# Mutating a nanobody against a peptidylprolyl isomerase

The target is a peptidylprolyl isomerase: KSPMIGDRVYVHYTGRLLNGKKFDSSLDRKEPFVFNVGKGQVIKAWDIGVCSMLKGEVCLMLCKPEYAYGSSGSPPKVPPNATLVFEKMVGL

The starting nanobody, numbered sequentially like the target, is: DVQLQESGGGSVQAGGSLTLSCTASGLIASRYDMGWYRQAPGKERELIATIDSDGDIYYKDSVQGRFIITRDNTGDNTKSTVTLQMNRLKPEDTAVYYCNTRRILVARDTWGQGTRVTVSS

Folding the sequences together gives this model.
Amino acid sequence: KSPMIGDRVYVHYTGRLLNGKKFDSSLDRKEPFVFNVGKGQVIKAWDIGVCSMLKGEVCLMLCKPEYAYGSSGSPPKVPPNATLVFEKMVGL
Amino acid sequence: DVQLQESGGGSVQAGGSLTLSCTASGLIASRYDMGWYRQAPGKERELIATIDSDGDIYYKDSVQGRFIITRDNTGDNTKSTVTLQMNRLKPEDTAVYYCNTRRILVARDTWGQGTRVTVSS
Repeated sequence: KSPMIGDRVYVHYTGRLLNGKKFDSSLDRKEPFVFNVGKGQVIKAWDIGVCSMLKGEVCLMLCKPEYAYGSSGSPPKVPPNATLVFEKMVGL
Repeated sequence: DVQLQESGGGSVQAGGSLTLSCTASGLIASRYDMGWYRQAPGKERELIATIDSDGDIYYKDSVQGRFIITRDNTGDNTKSTVTLQMNRLKPEDTAVYYCNTRRILVARDTWGQGTRVTVSS
């Protein structure tokens, strides 16, 4: 069962640059990241990608910069034009 | 909602120093990055310095070595104050300076009202 637009979702994830360097993880905070799908609350890749996941599914998501932080990046953690890799698990 | 309060702007002669301050509240301070942007008349707003939630720092090349960003989280992790010490100021540093908070993955940043810095020769 996949989330629908507007659903409140709870996601555990680890985000890495292509060189393998971790830039963020919900596991380090010991709590999931929570948002409403399709509402522009998160980077584009996440609004798109979470809708295709099943509850409890673990997936790897490759995010081109156009769907993430673009040419600006989010320094210091995310450089300009970075492709990102997220390992994600959607909960209840 | 996150609230930002900026202070510290003003006028100085070239070579002088100013310190800007910004206090963010209404947040879990350890989860947010903080930074400073500036916008000169007729120019695009540009990022000049950030300090992330882990304490890692970025500086734009044109301010590296002259500007120092520091951060102090208080109020049992509910407030964060970021300070920008601006040294050896040049006329090119004249701009409105904006405090910014962001959280990675979150699409929307929060912006301060801006504080004007004028550097005369």

Every structure and every effect on binding described here comes from computation rather than experiment.

## 1. What do S53→K and Y58→H do together?

Predicted affinity decreases sharply, so the starting design remains the incumbent, the best so far. Both mutations lie in the binder's CDR2 loop, where S53 has no lasting contact with the target and Y58 rests against target prolines P75 and P76. The variant cannot be placed reliably on the target. Aromatic rings stack well on proline, so the smaller, more polar histidine may be a poor substitute, though the lysine could also be responsible.

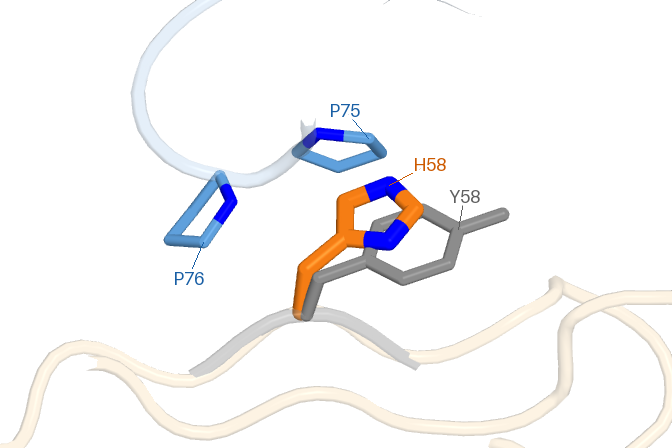
Y58→H beside target P75 and P76, with the variant laid onto the earlier pose, the old side chain in gray, the new one in orange and target residues in blue. These views use one predicted model apiece and draw its polar contacts as dashes; the discussion ignores those that don't recur across predictions.

## 2. How does R31→L fare in CDR1?

The modelled interaction gets much weaker, and the mutation is dropped. Binder R31 forms a salt bridge with target E31 and lies against target R29 despite their shared positive charge. The leucine variant has no dependable pose. Leucine cannot pair with a carboxylate, so the missing salt bridge is a plausible cause.

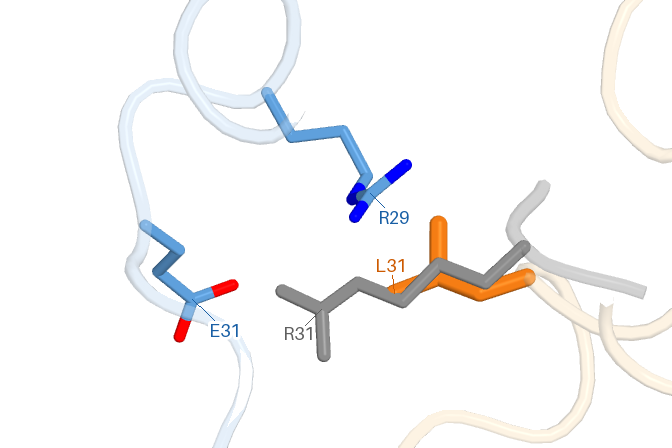
R31→L with target R29 and E31.

## 3. What happens with I104→L in CDR3?

Predicted affinity increases, and this variant becomes the incumbent. Binder I104 touches target F23, D24 and Y69, while leucine keeps D24 and Y69 but leaves F23. Elsewhere, the charge of binder R31 is no longer close to that of target R29. Reduced repulsion or a better fit from leucine's different branching may help, but the contacts do not settle the reason.

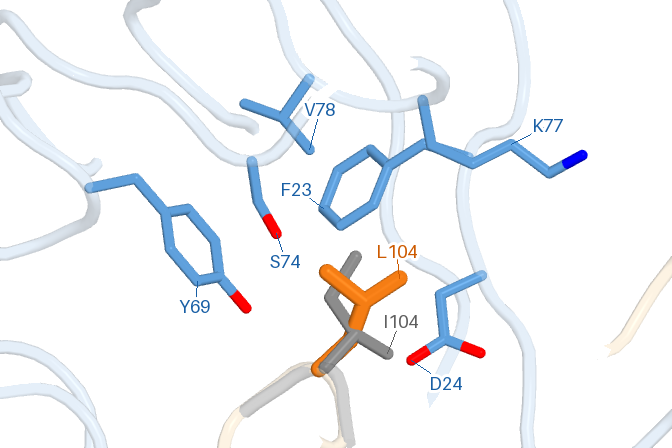
I104→L among target residues including F23, D24 and Y69.

## 4. What does L104→R do at the same position?

It underperforms in silico, so L104 stays. Arginine gains a salt bridge with target D24 and a hydrogen bond to the backbone of target F23. However, it gives up leucine's contact with target Y69 and brings a positive charge near target K77. Those costs apparently outweigh the new polar bonds.

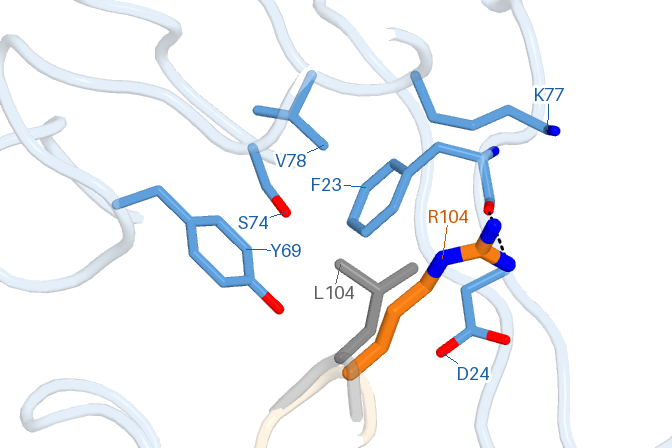
L104→R near target F23, D24, Y69 and K77.

## 5. How does L104→N compare?

The predicted effect is strongly negative, and leucine is retained. No trustworthy pose emerges to show what replaces its packing against target D24 and Y69. Asparagine is close to leucine in size but polar, which suggests that hydrophobic character matters here.

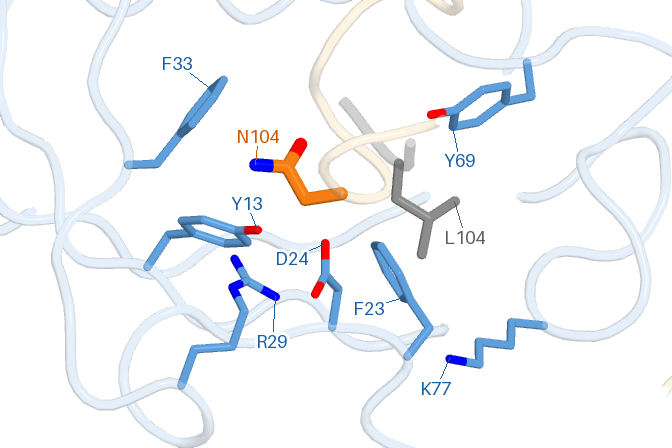
L104→N with surrounding target residues, including D24, Y69 and K77.

## 6. What comes of D33→F in CDR1?

The modelled interaction gets stronger, and F33 joins L104 in the incumbent. The binder's aspartate has no consistent partner on the target, whereas phenylalanine lies against target P76 and K77. Binder R102 also gains a hydrogen bond to the backbone of target P75, and binder L104 reaches K77, although binder R31 again nears the charge of target R29. The ring probably supplies a useful nonpolar surface for the proline and the lysine's hydrocarbon stem.

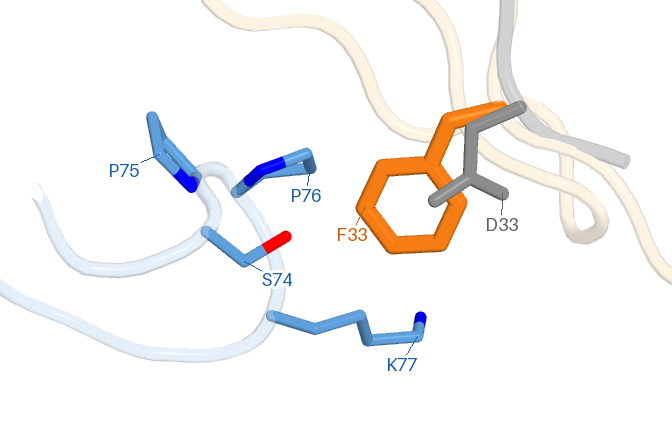
D33→F beside target S74, P75, P76 and K77.

## 7. Where does T50→I lead?

Predicted affinity is essentially unchanged, and the incumbent keeps T50. At this CDR2 position, both threonine and isoleucine only graze target P75 and P76. Binder L104 gains contact with target F23, while binder D56 loses P76 and binder R102 loses its hydrogen bond to P75. These shifts may cancel out, or may simply matter little.

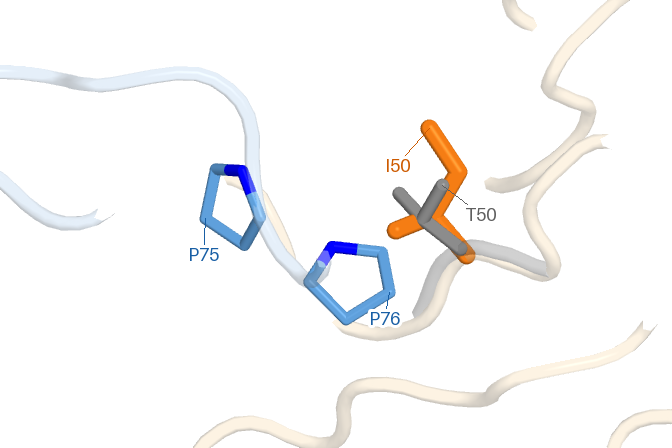
T50→I with target P75 and P76.

## 8. What if D54→Y is combined with R102→W?

The pair underperforms badly in silico and is discarded. In the incumbent, D54 in CDR2 forms a salt bridge with target K77, and R102 in CDR3 hydrogen-bonds to target S74 and the P75 backbone. With aromatic rings at both positions, the binder's placement becomes uncertain. Lost charge pairing or added bulk could explain this, and neither mutation can be singled out.

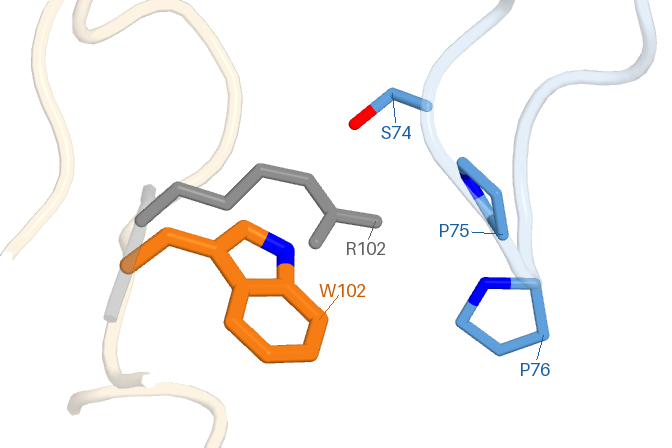
R102→W near target S74, P75 and P76.

## 9. What does R102→H do on its own?

The predicted effect is about neutral, so R102 stays. Histidine preserves the hydrogen bond to target S74 but loses the one to the backbone of target P75. As in trial 7, that backbone bond appears dispensable.

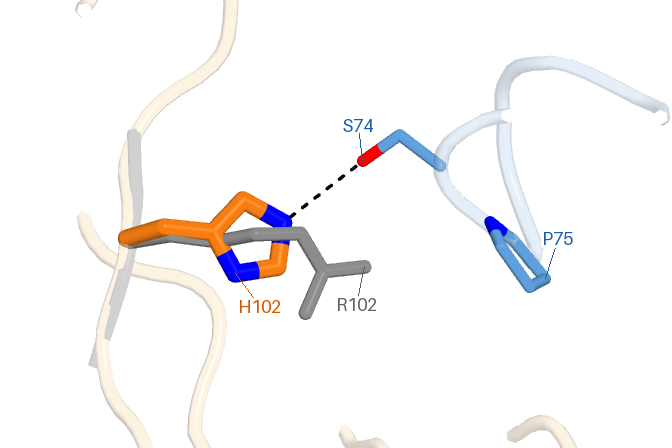
R102→H with target S74 and P75.

## 10. How do D54→E and R103→D fare as a pair?

Predicted affinity decreases steeply, and neither is kept. Binder D54 pairs with target K77, while R103 in CDR3 leans on target F33 near the like charge of target R29. On paper, glutamate preserves the first charge and aspartate relieves the repulsion, yet the variant has no reliable pose. The longer acid may misalign the salt bridge, or the loss of arginine's long stem may cost packing.

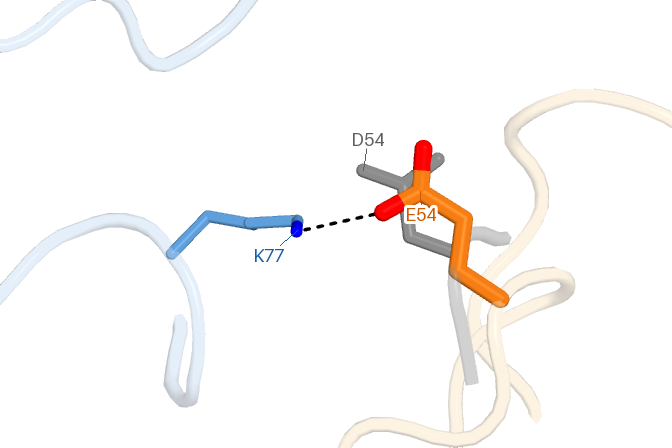
D54→E beside target K77.

## 11. What follows from L104→F with L105→R?

The modelled interaction gets far weaker, so both CDR3 leucines remain. Binder L104 contacts target D24, Y69 and K77. Binder L105 sits in a pocket of target Y13, F33, I43, W46 and F86, with its backbone hydrogen-bonded to target I43 and Y69. The variant cannot be positioned with confidence. Burying arginine's charge in such a hydrophobic pocket is a likely problem, though the bulkier F104 may contribute.

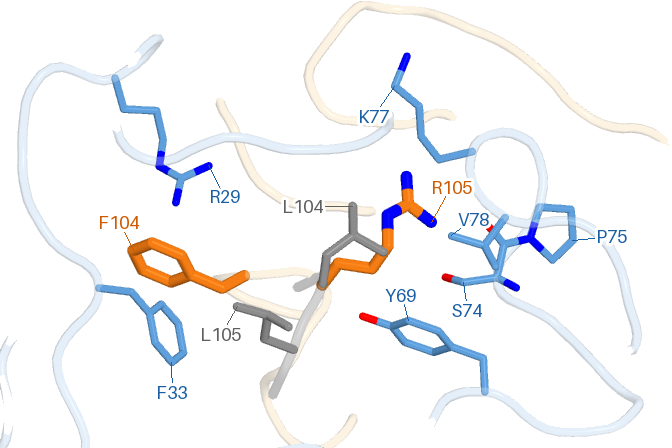
L104→F and L105→R laid onto the earlier pose, near target residues including F33, Y69 and K77.

## 12. What do R31→N and F33→Y do in CDR1?

Their predicted effect is negative, and the incumbent stands. Asparagine still touches target R29 but loses arginine's packing and salt bridge with target E31. Tyrosine, like phenylalanine, meets target P76 and K77. Elsewhere, binder T50 gains a hydrogen bond to the target's P75 backbone, while binder D52 and L104 lose packing against P76 and K77, respectively. The lost salt bridge would agree with trial 2, but the tyrosine's effect is not isolated.

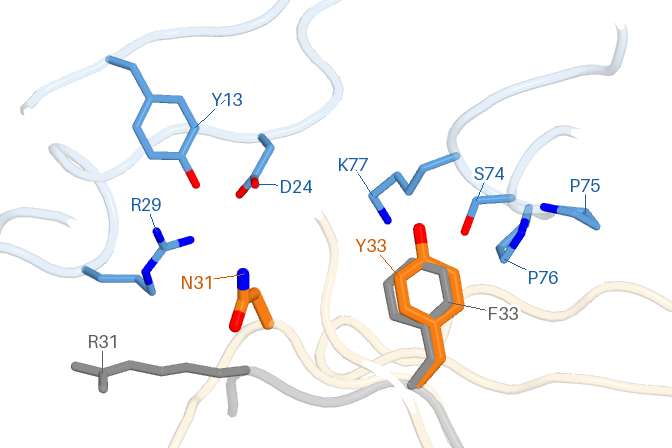
R31→N and F33→Y with target residues including R29, P76 and K77.

## 13. What is the effect of D52→E in CDR2?

Predicted affinity decreases greatly, and D52 is retained. This aspartate nestles against target P76 and K77 and forms a salt bridge with the lysine. Glutamate carries the same charge, yet leaves the binder without a convincing pose. The site seems to be sensitive to side-chain length.

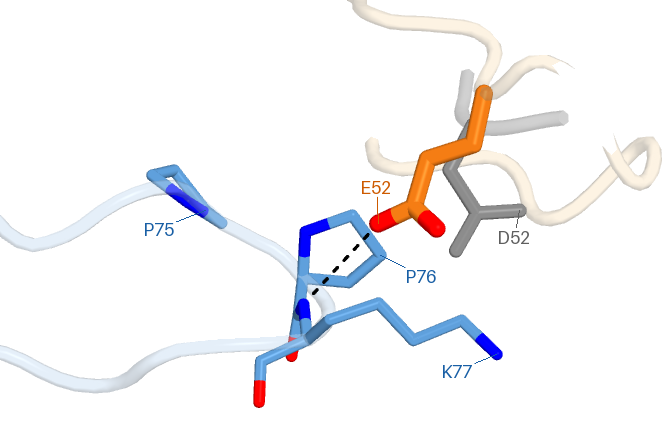
D52→E beside target P75, P76 and K77.

## 14. What happens when F33→D accompanies A107→L?

This variant underperforms by a wide margin in silico and is set aside. Restoring the binder's aspartate removes the ring's contacts with target P76 and K77, along with the R102 and L104 contacts gained in trial 6. In CDR3, leucine keeps alanine's backbone hydrogen bond to target Q41 and its packing on Q41 and V42, and also reaches target G40 and I43. Losing the ring probably hurts, but leucine's own effect is unresolved.

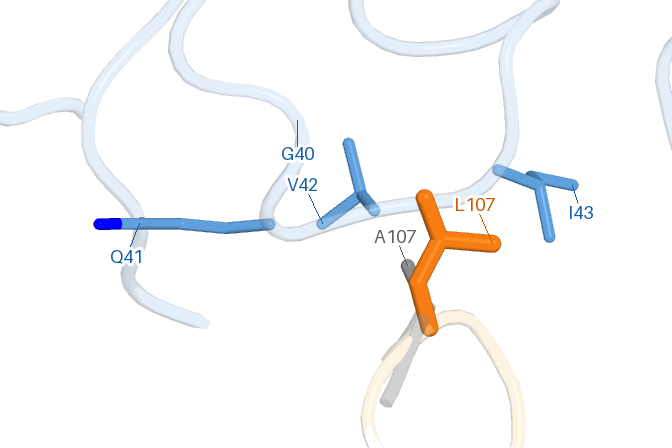
A107→L with target G40, Q41, V42 and I43.

## 15. What happens when Y58→W accompanies A107→V?

The pair outperforms the incumbent in silico, and both mutations are carried forward. Tryptophan covers target P75 and P76 as tyrosine does, and valine keeps alanine's packing on target Q41 and V42 and its backbone hydrogen bond to Q41. Since the partners are unchanged, the contacts alone do not explain the gain. Larger nonpolar surfaces may fit more snugly, but either mutation could account for it.

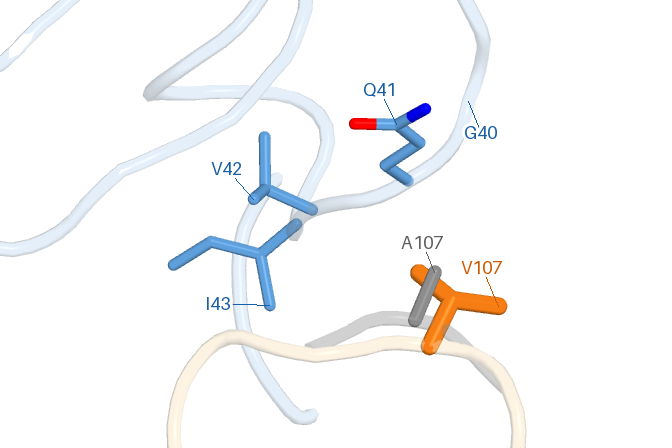
A107→V alongside target G40, Q41, V42 and I43.

## 16. How does L104→R behave in this new background?

The modelled interaction gets much weaker, and L104 stays. Arginine touches target F23 and D24 but loses Y69 and K77, and the salt bridge seen in trial 4 does not form. Binder R31 also loses packing on target E31, binder F33 leaves K77, and binder R102 loses its bond to target P75. Having no new polar bonds to offset the disruption may explain the larger penalty.

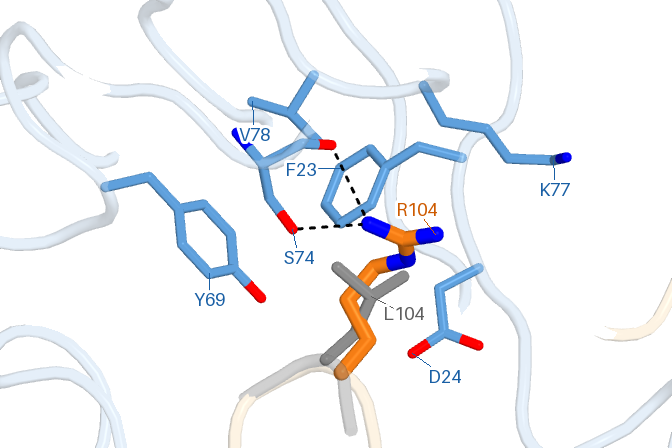
L104→R among target residues including F23, D24, Y69 and K77.

## What does this target want from a binder?

The best design carries D33→F, Y58→W, I104→L and A107→V, and its predicted affinity is far higher than that of the starting nanobody.

Its sequence is: DVQLQESGGGSVQAGGSLTLSCTASGLIASRYFMGWYRQAPGKERELIATIDSDGDIWYKDSVQGRFIITRDNTGDNTKSTVTLQMNRLKPEDTAVYYCNTRRLLVVRDTWGQGTRVTVSS

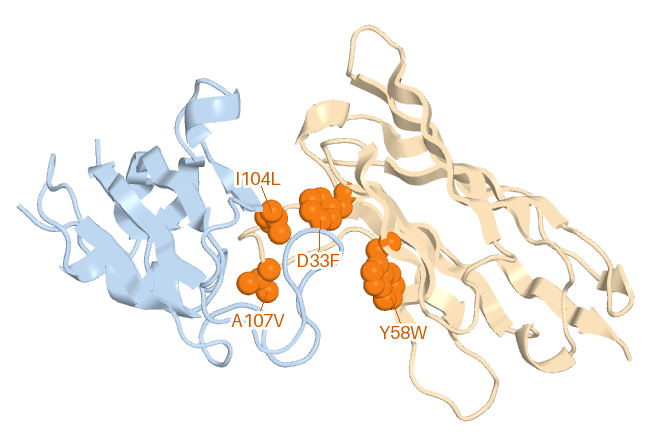
The whole final complex, with the target in pale blue, the binder in pale orange and the side chains that differ from the start as orange spheres.

The predictions favor a hydrophobic CDR3 anchor. Binder L105 fills the target's aromatic pocket, with V106 against target F33, and backbone hydrogen bonds tie the loop to target Q41, I43 and Y69. Leucine is the best residue tried at binder position 104, and a compact valine fits at 107.

Around the target's P75, P76 and K77 loop, the predictions favor aromatic rings and short acids. Binder F33 and W58 cover the prolines, although W58 is tested only together with V107, while binder D52, D54 and D56 form salt bridges with K77. Binder position 31 does best with arginine, which pairs with target E31.

Binder positions 50 and 102 offer some freedom, tolerating isoleucine and histidine respectively. On the predicted evidence, the things to avoid are polar or charged side chains at binder position 104, removing the charge of R31, lengthening D52 and, judging from a paired mutation, putting a charge into the pocket that holds L105.